# Reworking a helical minibinder against a thioesterase-like protein, one variant at a time

The target is the fluoroacetyl-CoA-specific thioesterase-like domain-containing protein from *Eremococcus coleocola*, and the binder is a 68-residue minibinder. Everything here, structures and outcomes alike, was computed by a model judging the interface; nothing was measured.

Target sequence: MKEIEKEFQVTPELSAAKMGSGQLEVLATPALIAMMENTAQDLLNGVLEAGQSSVGTQIQCNHLIASAIGSSIIVKARLIKEDQRFYSFELEAFDGENMIAKGSHQRAIINVEKFMAHL

Starting binder sequence: GKSAEELIEEFLRRLKALKERAEREGWDEEDAMIHYQVLGVQWQYPLALHGNATVEVTKDEVIITISN

Co-folded model of the target and the binder:
Amino acid sequence: MKEIEKEFQVTPELSAAKMGSGQLEVLATPALIAMMENTAQDLLNGVLEAGQSSVGTQIQCNHLIASAIGSSIIVKARLIKEDQRFYSFELEAFDGENMIAKGSHQRAIINVEKFMAHL
Amino acid sequence: GKSAEELIEEFLRRLKALKERAEREGWDEEDAMIHYQVLGVQWQYPLALHGNATVEVTKDEVIITISN
Repeated sequence: MKEIEKEFQVTPELSAAKMGSGQLEVLATPALIAMMENTAQDLLNGVLEAGQSSVGTQIQCNHLIASAIGSSIIVKARLIKEDQRFYSFELEAFDGENMIAKGSHQRAIINVEKFMAHL
Repeated sequence: GKSAEELIEEFLRRLKALKERAEREGWDEEDAMIHYQVLGVQWQYPLALHGNATVEVTKDEVIITISN
């Protein structure tokens, strides 16, 4: 449960041009952040009880290198701290041998019904 | 496009309103803090794109950074 690795494909719909975060046909930063959050969420899914989920309470990402459409992205999430309902992660993303992003992330475990009632 | 100052003011207004609601409705403190932090995450991208700014809500503080 301390770490997980997931693979994602950069489809045309995930380009900066399509998502509106830029003009180029390269992996959009918000799409990469979503891949990174998804990876951390999957690490926590194994400890959730019925009626629970997790929500992101902090995210920081340095997107260092652009990736072409059609690239495979490997995201690594490592749990570095657990403090009651809060879980902190280090995140890295790779395109081949190149680290394309590095960041930090925190998630909180919540009861879904109660969380949604407070919206 | 809104300025960074306008976006920060709107974020702070929404955070204040959320804190007032949490007090009024008697939310558990930890649950309320989670909602404040989620609000901060939700506003991080608009601030970065349109205002060259970031926000973070922690237990102890609200951190606002303005980039040149």

The starting design leaned on the target mostly through its second helix. Binder Val38 packed on target Val55 and Phe115, Ile34 on Phe86, Ala108 and Ile110, and His35 on Phe115 and His118. Val41 and Gln37 covered Thr57, and Gln44's side chain hydrogen-bonded to the backbone of Ile59. Charge sat at one end: binder Glu30 and Asp31 both paired with target Arg85, and Asp31 also with Lys114. From helix 1, Arg21 hydrogen-bonded to the backbone of target Ala117, His118 and Leu119, while Trp27, in the loop between the helices, packed on His118. Tyr45 rested on Pro30. This was the first baseline.

## 1. Glu30→Phe + His35→Gln

Re: Glu30→Phe + His35→Gln on this binder: predicted to bind about as tightly as the baseline, which stayed as it was. Glu30 had paired with target Arg85 and packed on Phe86. Phe30 gave up the charge pairing but lay against Gln84, Arg85 and Phe86. Gln35 kept His35's contacts with Phe115 and His118 and added a hydrogen bond to the backbone of Phe115. Perhaps the new contacts offset the lost salt bridge.

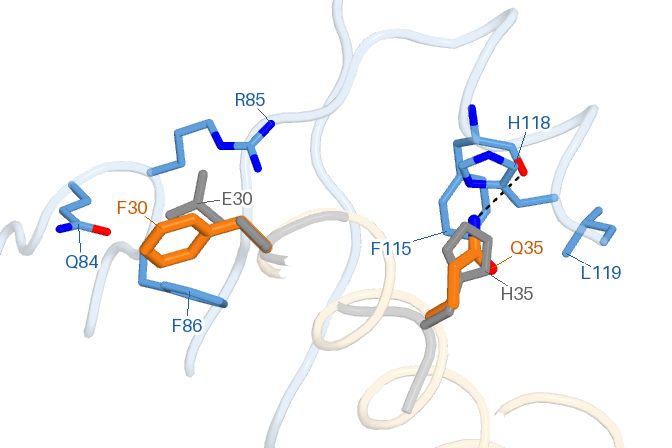
Close-up of Glu30→Phe and His35→Gln near target Arg85, Phe86, Phe115 and His118, with the old side chains gray, the new ones orange and the target's residues blue. Throughout, dashed lines are the polar contacts of just the one model drawn; the discussion ignores those that don't recur across predictions.

## 2. Arg21→Met + His35→Tyr + Gln37→Glu + Val38→Ala

It was Arg21→Met + His35→Tyr + Gln37→Glu + Val38→Ala being evaluated, and the resulting binder was predicted to be far looser than the baseline, which was kept. The model could not place it reliably, so there are no new contacts to read. At risk were Arg21's backbone hydrogen bonds, His35's packing on Phe115 and His118, Gln37's on Thr57, and Val38's on Val55 and Phe115. Met cannot replace Arg's hydrogen bonds and Ala is smaller than Val, which may have contributed, but four mutations at once can't be separated.

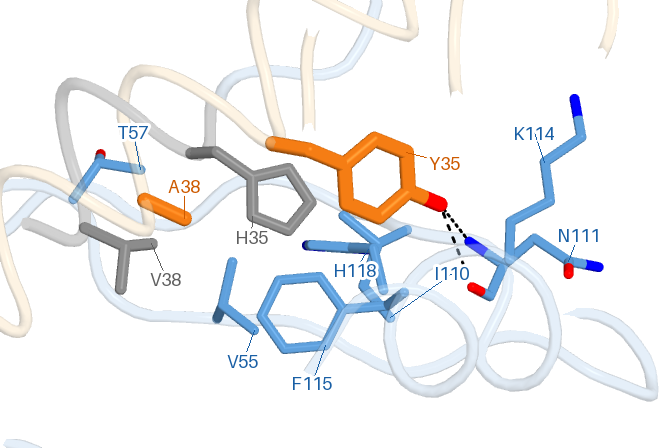
Close-up of His35→Tyr and Val38→Ala, with target Val55, Thr57, Phe115 and His118 among the residues drawn.

## 3. Glu30→Leu + Tyr45→Lys

Introducing Glu30→Leu + Tyr45→Lys was predicted to raise binding to the target, and this variant became the new baseline. Leu30 lost the salt bridge with Arg85 but still packed on Arg85 and Phe86. Tyr45 had packed on target Pro30; Lys45 made no lasting contact. On paper that is a net loss of interactions, so the contacts don't explain the gain, and neither mutation can be credited alone.

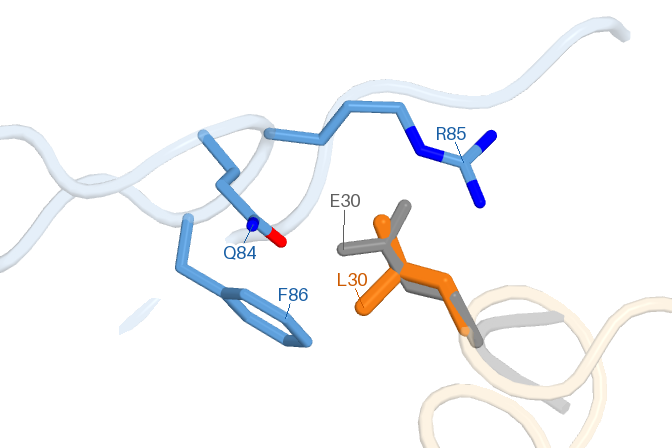
Close-up of Glu30→Leu beside target Gln84, Arg85 and Phe86.

## 4. Arg21→Tyr + Asp31→Tyr

Summary line: Arg21→Tyr + Asp31→Tyr and predicted binding to the target. Direction: steeply downward, so the baseline stood. Arg21 had been hydrogen-bonding to the backbone of His118 and Leu119, and Asp31 had been paired with Arg85 and Lys114. No trustworthy placement came back for the variant. A likely factor is that Tyr carries no negative charge to set against two positively charged target residues, though the Arg21 change is tangled up in the same result.

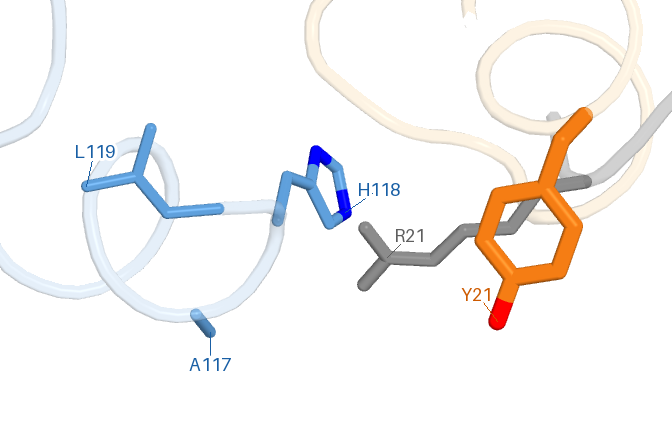
Close-up of Arg21→Tyr near target Ala117, His118 and Leu119, with the variant laid onto the earlier design's pose.

## 5. Gly26→Asn + Leu30→Glu

Re: Gly26→Asn + Leu30→Glu on this binder: predicted to bind the target more tightly, and adopted as the baseline. Asn26, in the loop, touched the target no more than Gly26 had. Glu30 restored the salt bridge with Arg85 and still packed on Phe86. Elsewhere, Lys45 now packed on target Ile33 and paired with target Glu37, and Ile34 reached Arg85. Opposite charges at both spots plausibly helped, but Asn26's share is unknown.

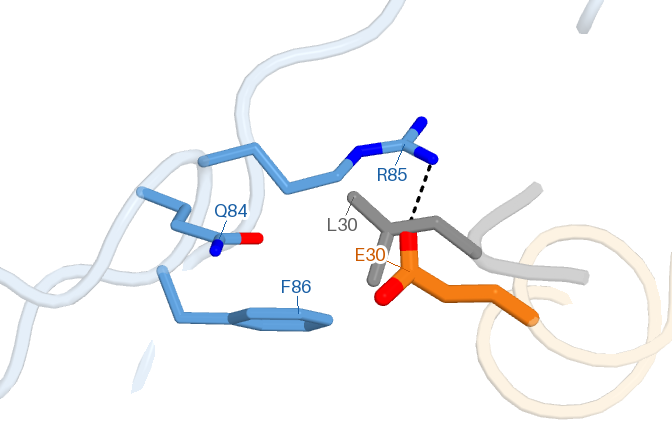
Close-up of Leu30→Glu beside target Gln84, Arg85 and Phe86.

## 6. Arg21→Tyr + Val38→Met + Leu49→Ser + Asn52→Gln

It was Arg21→Tyr + Val38→Met + Leu49→Ser + Asn52→Gln being evaluated, and the resulting binder was predicted to be far looser than the baseline, which was retained. Tyr21 lost every steady contact Arg21 had made. Ser49 lost Leu49's packing on target Ser21 and Pro30, perhaps because it is smaller and more polar. Met38 kept Val55 and Phe115, and position 52 stayed at the fringe near Cys61 and Asn62. Lys45's contacts with Ile33 and Glu37 also vanished.

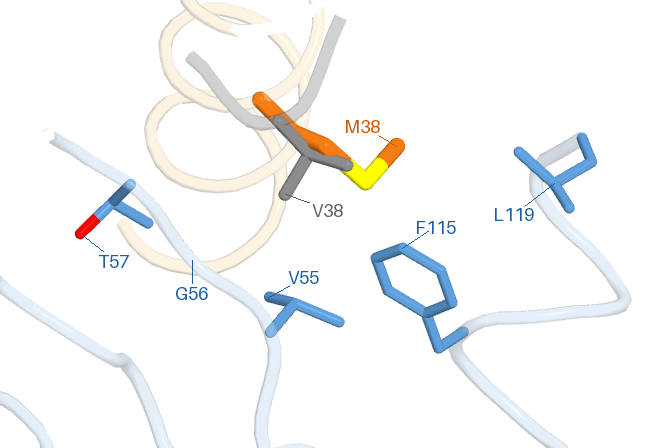
Close-up of Val38→Met, with target Val55, Gly56, Thr57, Phe115 and Leu119.

## 7. Trp43→Tyr + Ala48→Ser

Introducing Trp43→Tyr + Ala48→Ser was predicted to lower binding to the target drastically, so the baseline didn't move. Trp43, on helix 2, had no steady target contact to lose, while Ala48 packed on target Thr29. The model gave no dependable arrangement for the variant. Both changes look mild on paper, and the contacts don't say why the prediction fell so far.

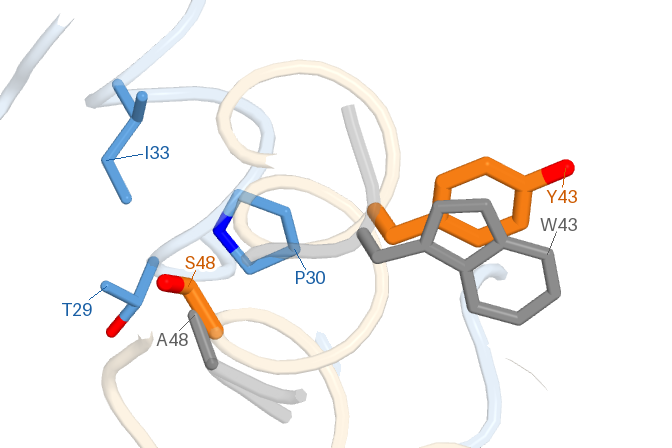
Close-up of Trp43→Tyr and Ala48→Ser near target Thr29, Pro30 and Ile33, with the variant laid onto the earlier design's pose.

## 8. Leu49→Lys + Asn52→Leu

Summary line: Leu49→Lys + Asn52→Leu and predicted binding to the target. Direction: downward, by a wide margin; the baseline was unchanged. Leu49 had packed on target Ser21 and Pro30, and Lys49 held neither. Leu52, on the first strand, only grazed Cys61 and Asn62, much as Asn52 had. Lys45 also lost Ile33 and its salt bridge with Glu37. A charged side chain probably suits Leu49's greasy contact with Pro30 poorly, though Asn52→Leu may share the blame.

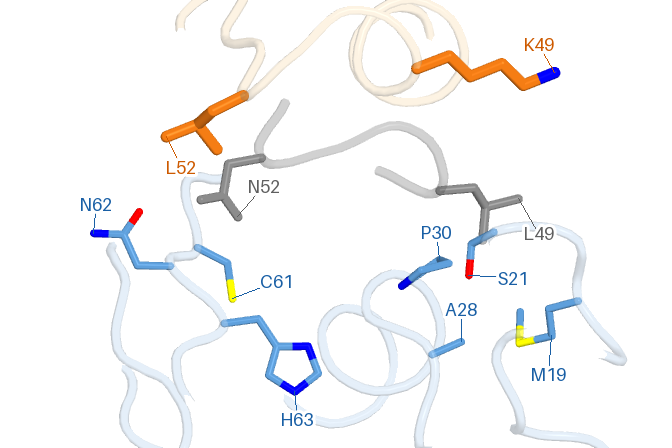
Close-up of Leu49→Lys and Asn52→Leu, with target Ser21, Pro30, Cys61 and Asn62 among the residues drawn.

## 9. Asp31→Ser + Asn52→Asp

Re: Asp31→Ser + Asn52→Asp on this binder: predicted to bind the target much more loosely, leaving the baseline in place. Asp31 had salt bridges with Arg85 and Lys114; Ser31 managed only a hydrogen bond to Lys114. Asp52 kept just a marginal touch on Cys61. Loss of the negative charge at position 31 is a reasonable suspect, with the caveat that position 52 changed too.

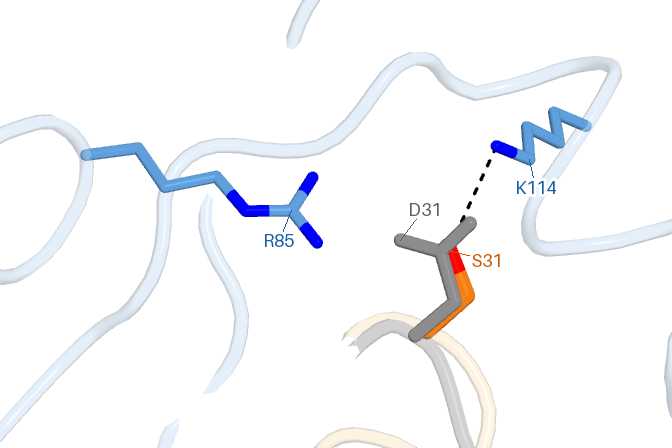
Close-up of Asp31→Ser beside target Arg85 and Lys114.

## 10. Arg21→Trp + Asp31→Ser

It was Arg21→Trp + Asp31→Ser being evaluated, and the resulting binder was predicted to be far looser than the baseline, which carried on. Trp21 made no steady contact, so the hydrogen bonds to the backbone of Ala117, His118 and Leu119 were gone, along with the packing on His118. Ser31 had only faint contact with Arg85 and Lys114. My inference is that a bulky aromatic can't stand in for Arg's charged, hydrogen-bonding side chain, but both positions weakened together.

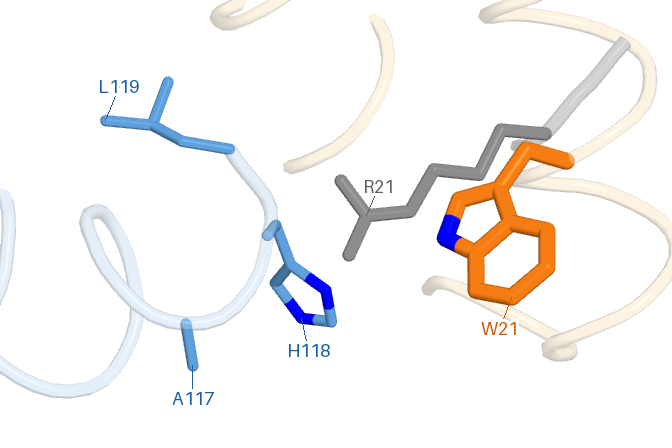
Close-up of Arg21→Trp near target Ala117, His118 and Leu119.

## 11. Trp27→Phe + Glu30→Asp + His35→Asn + Gln37→Glu

Introducing Trp27→Phe + Glu30→Asp + His35→Asn + Gln37→Glu was predicted to lower binding to the target severely, and the baseline was kept. Before the change, Trp27 packed on His118, Glu30 paired with Arg85, His35 packed on Phe115 and His118, and Gln37 on Thr57. No believable pose emerged afterwards. Several of these swaps shorten or shrink a side chain, which may have thinned the contacts, but nothing here isolates one.

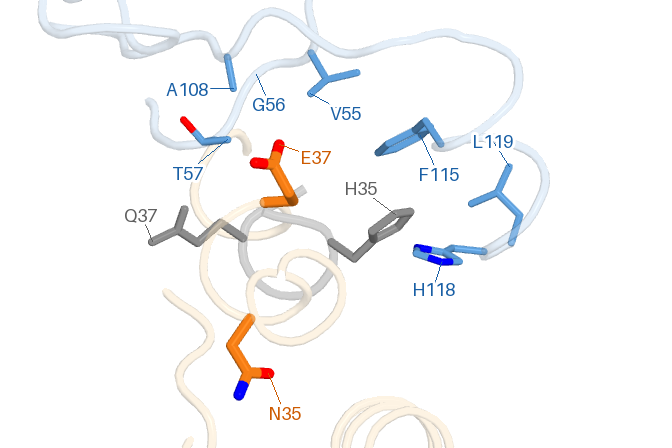
Close-up of His35→Asn and Gln37→Glu, with target Thr57, Phe115 and His118 among the residues drawn and the variant laid onto the earlier design's pose.

## 12. Trp43→Tyr + Leu49→Phe

Summary line: Trp43→Tyr + Leu49→Phe and predicted binding to the target. Direction: far downward, with the baseline left alone. Trp43 again had no steady target contact, whereas Leu49 packed on Ser21 and Pro30. The model couldn't settle on a pose. Phe is still greasy but bulkier than Leu, so size may matter at position 49; the pairing with Trp43→Tyr keeps that tentative.

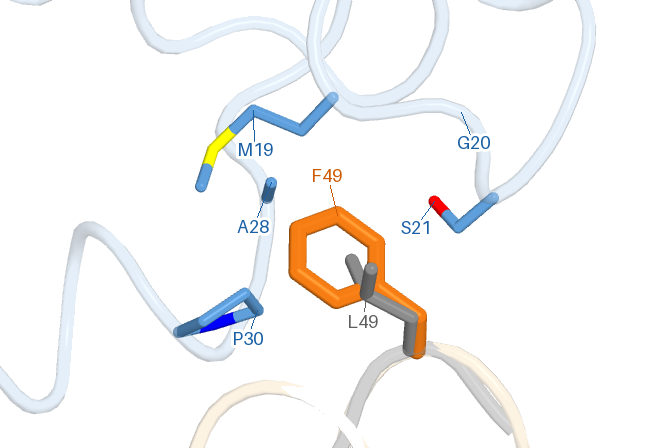
Close-up of Leu49→Phe near target Met19, Ser21 and Pro30, with the variant laid onto the earlier design's pose.

## 13. His35→Met + Gln37→Met + Val41→Tyr + Leu49→His

Re: His35→Met + Gln37→Met + Val41→Tyr + Leu49→His on this binder: predicted to bind the target far more loosely, so the baseline remained. Oddly, several contacts grew. Met35 added Leu119, Met37 added Phe86, and Tyr41 gained Gly56 plus a hydrogen bond to target Glu37. Against that, His49 lost Ser21 and Pro30, Glu30 lost Phe86, and Lys45 lost Ile33. More contact at the mutated sites clearly didn't guarantee a better prediction.

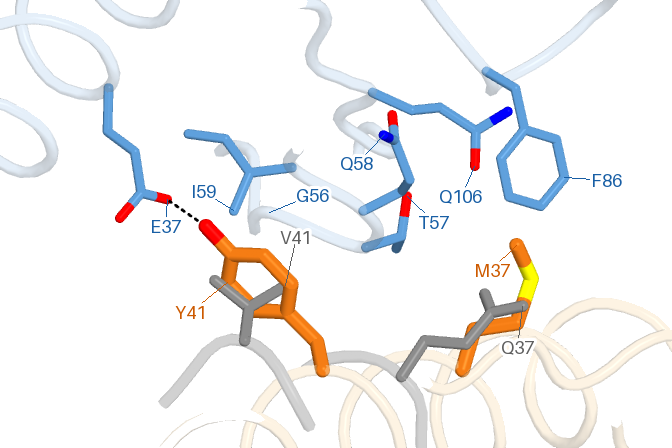
Close-up of Gln37→Met and Val41→Tyr, with target Glu37, Thr57, Gln58, Ile59 and Phe86 among the residues drawn.

## 14. Val41→Ile + Gln44→Ile

It was Val41→Ile + Gln44→Ile being evaluated, and the resulting binder was predicted to be far looser than the baseline, which held. Ile41 kept Val41's packing on Thr57, Gln58 and Ile59. Gln44 had hydrogen-bonded to the backbone of Ile59, and Ile44 barely reached that residue. Since Ile's side chain cannot hydrogen-bond, that loss is the likelier culprit, though the pair wasn't split.

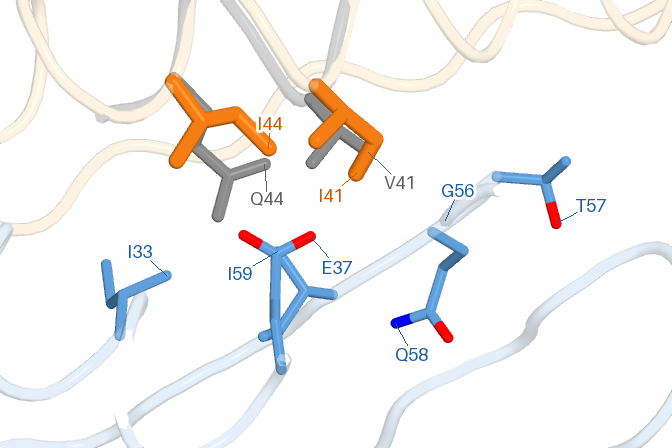
Close-up of Val41→Ile and Gln44→Ile, with target Thr57, Gln58 and Ile59 among the residues drawn.

## 15. Glu30→Phe + Val38→Lys + Val41→Thr + Lys45→Leu

Introducing Glu30→Phe + Val38→Lys + Val41→Thr + Lys45→Leu was predicted to lower binding to the target very heavily, and the baseline stayed put. The mutations removed the charges facing target Arg85 and Glu37 and placed a new one where Val38 had packed on Val55 and Phe115. The variant had no reliable pose. Charge against that greasy patch is a plausible problem, one of several here.

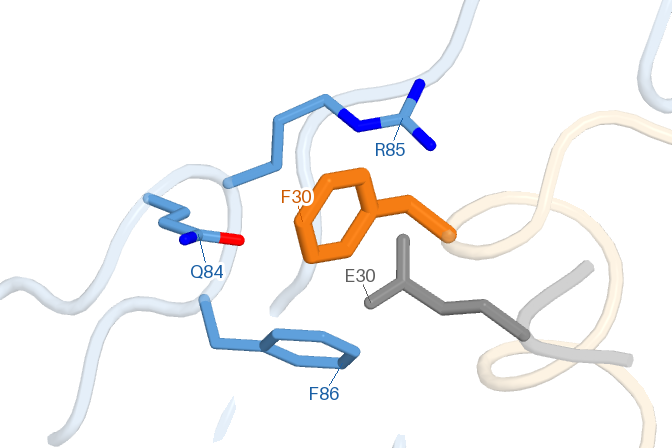
Close-up of Glu30→Phe beside target Gln84, Arg85 and Phe86.

## 16. Leu18→Val + Ala48→Ile

Summary line: Leu18→Val + Ala48→Ile and predicted binding to the target. Direction: downward, plainly rather than drastically; the baseline was not replaced. Position 18, on helix 1, had no steady target contact before or after. Ile48 still packed on Thr29, but nearby Lys45 lost Ile33 and Leu49 lost Pro30. The larger side chain may have crowded its neighbors, if Leu18→Val wasn't responsible.

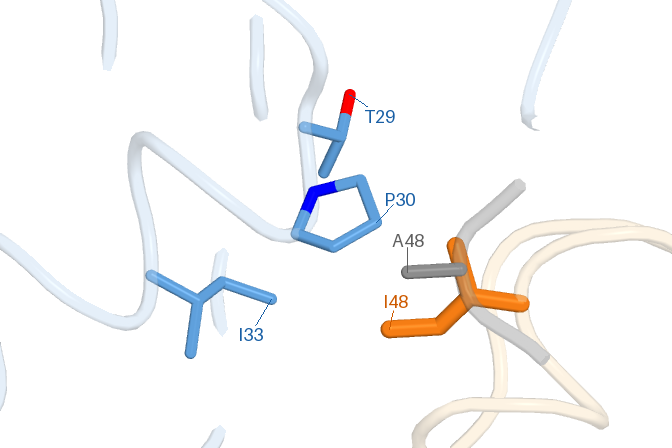
Close-up of Ala48→Ile near target Thr29, Pro30 and Ile33.

## 17. Leu18→Thr + Asp31→Glu + Trp43→Tyr + Glu56→Lys

Re: Leu18→Thr + Asp31→Glu + Trp43→Tyr + Glu56→Lys on this binder: predicted to bind the target more tightly, making it the new baseline. Glu31 kept the negative charge and the salt bridge with Arg85, and packed on Lys114 where Asp31 had paired with it. Positions 18, 43 and 56 had no steady target contact before or after. The contacts barely changed, so they don't account for the gain, and it can't be assigned to any one mutation.

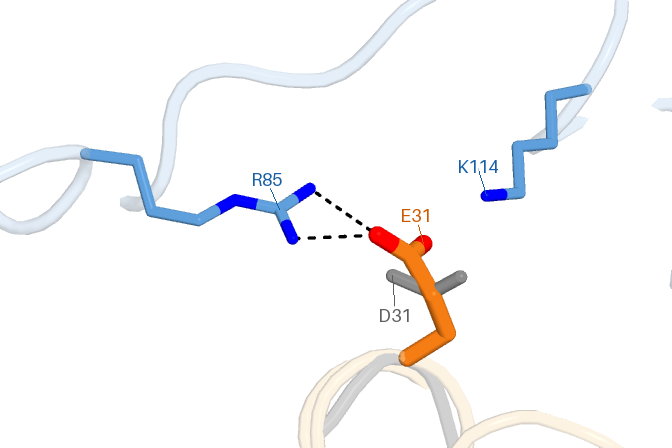
Close-up of Asp31→Glu beside target Arg85 and Lys114.

## Where it ended up

That last variant was the overall best, predicted to bind far more tightly than the starting design. It differs by Leu18→Thr, Gly26→Asn, Asp31→Glu, Trp43→Tyr, Tyr45→Lys and Glu56→Lys; position 30 ended back at Glu.

Final binder sequence: GKSAEELIEEFLRRLKATKERAERENWDEEEAMIHYQVLGVQYQKPLALHGNATVKVTKDEVIITISN

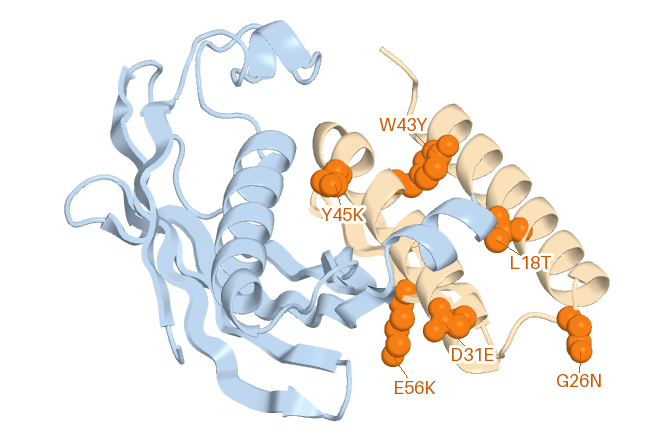
The whole final complex, with the target pale blue, the binder pale orange and the side chains that differ from the start shown as orange spheres.

## What this target wants from a binder

The predictions favor a helix with a greasy center and charged ends. In the middle, Val38 against target Val55 and Phe115, and Val41 against Thr57, Gln58 and Ile59, are best left as modest greasy side chains; every set that changed either fell far behind, even when packing survived. Leu49 belongs on Ser21 and Pro30: Ser, Lys, Phe and His all appeared in failing sets. Ala48 is best kept small beside Thr29.

Around that core, keep Arg21 and Gln44 for their hydrogen bonds to the target's backbone. Met, Tyr and Trp at 21, and Ile at 44, all came with steep predicted losses. Trp27, His35 and Gln37 are safest unchanged, though Gln at 35 was tolerated once.

For charge, put acids at 30 and 31 facing Arg85 and Lys114, and Lys at 45 facing target Glu37. Position 31 looks stricter, since Tyr and Ser featured only in poor sets while Glu sat in the best design. Position 30 accepted Phe or Leu in early variants, so its acid is a preference.

Away from the interface, Trp43→Tyr appeared in two poor sets and in the best one, so it isn't harmful in every setting. Nearly all these mutations traveled in company, so treat each lesson as a lead to test singly.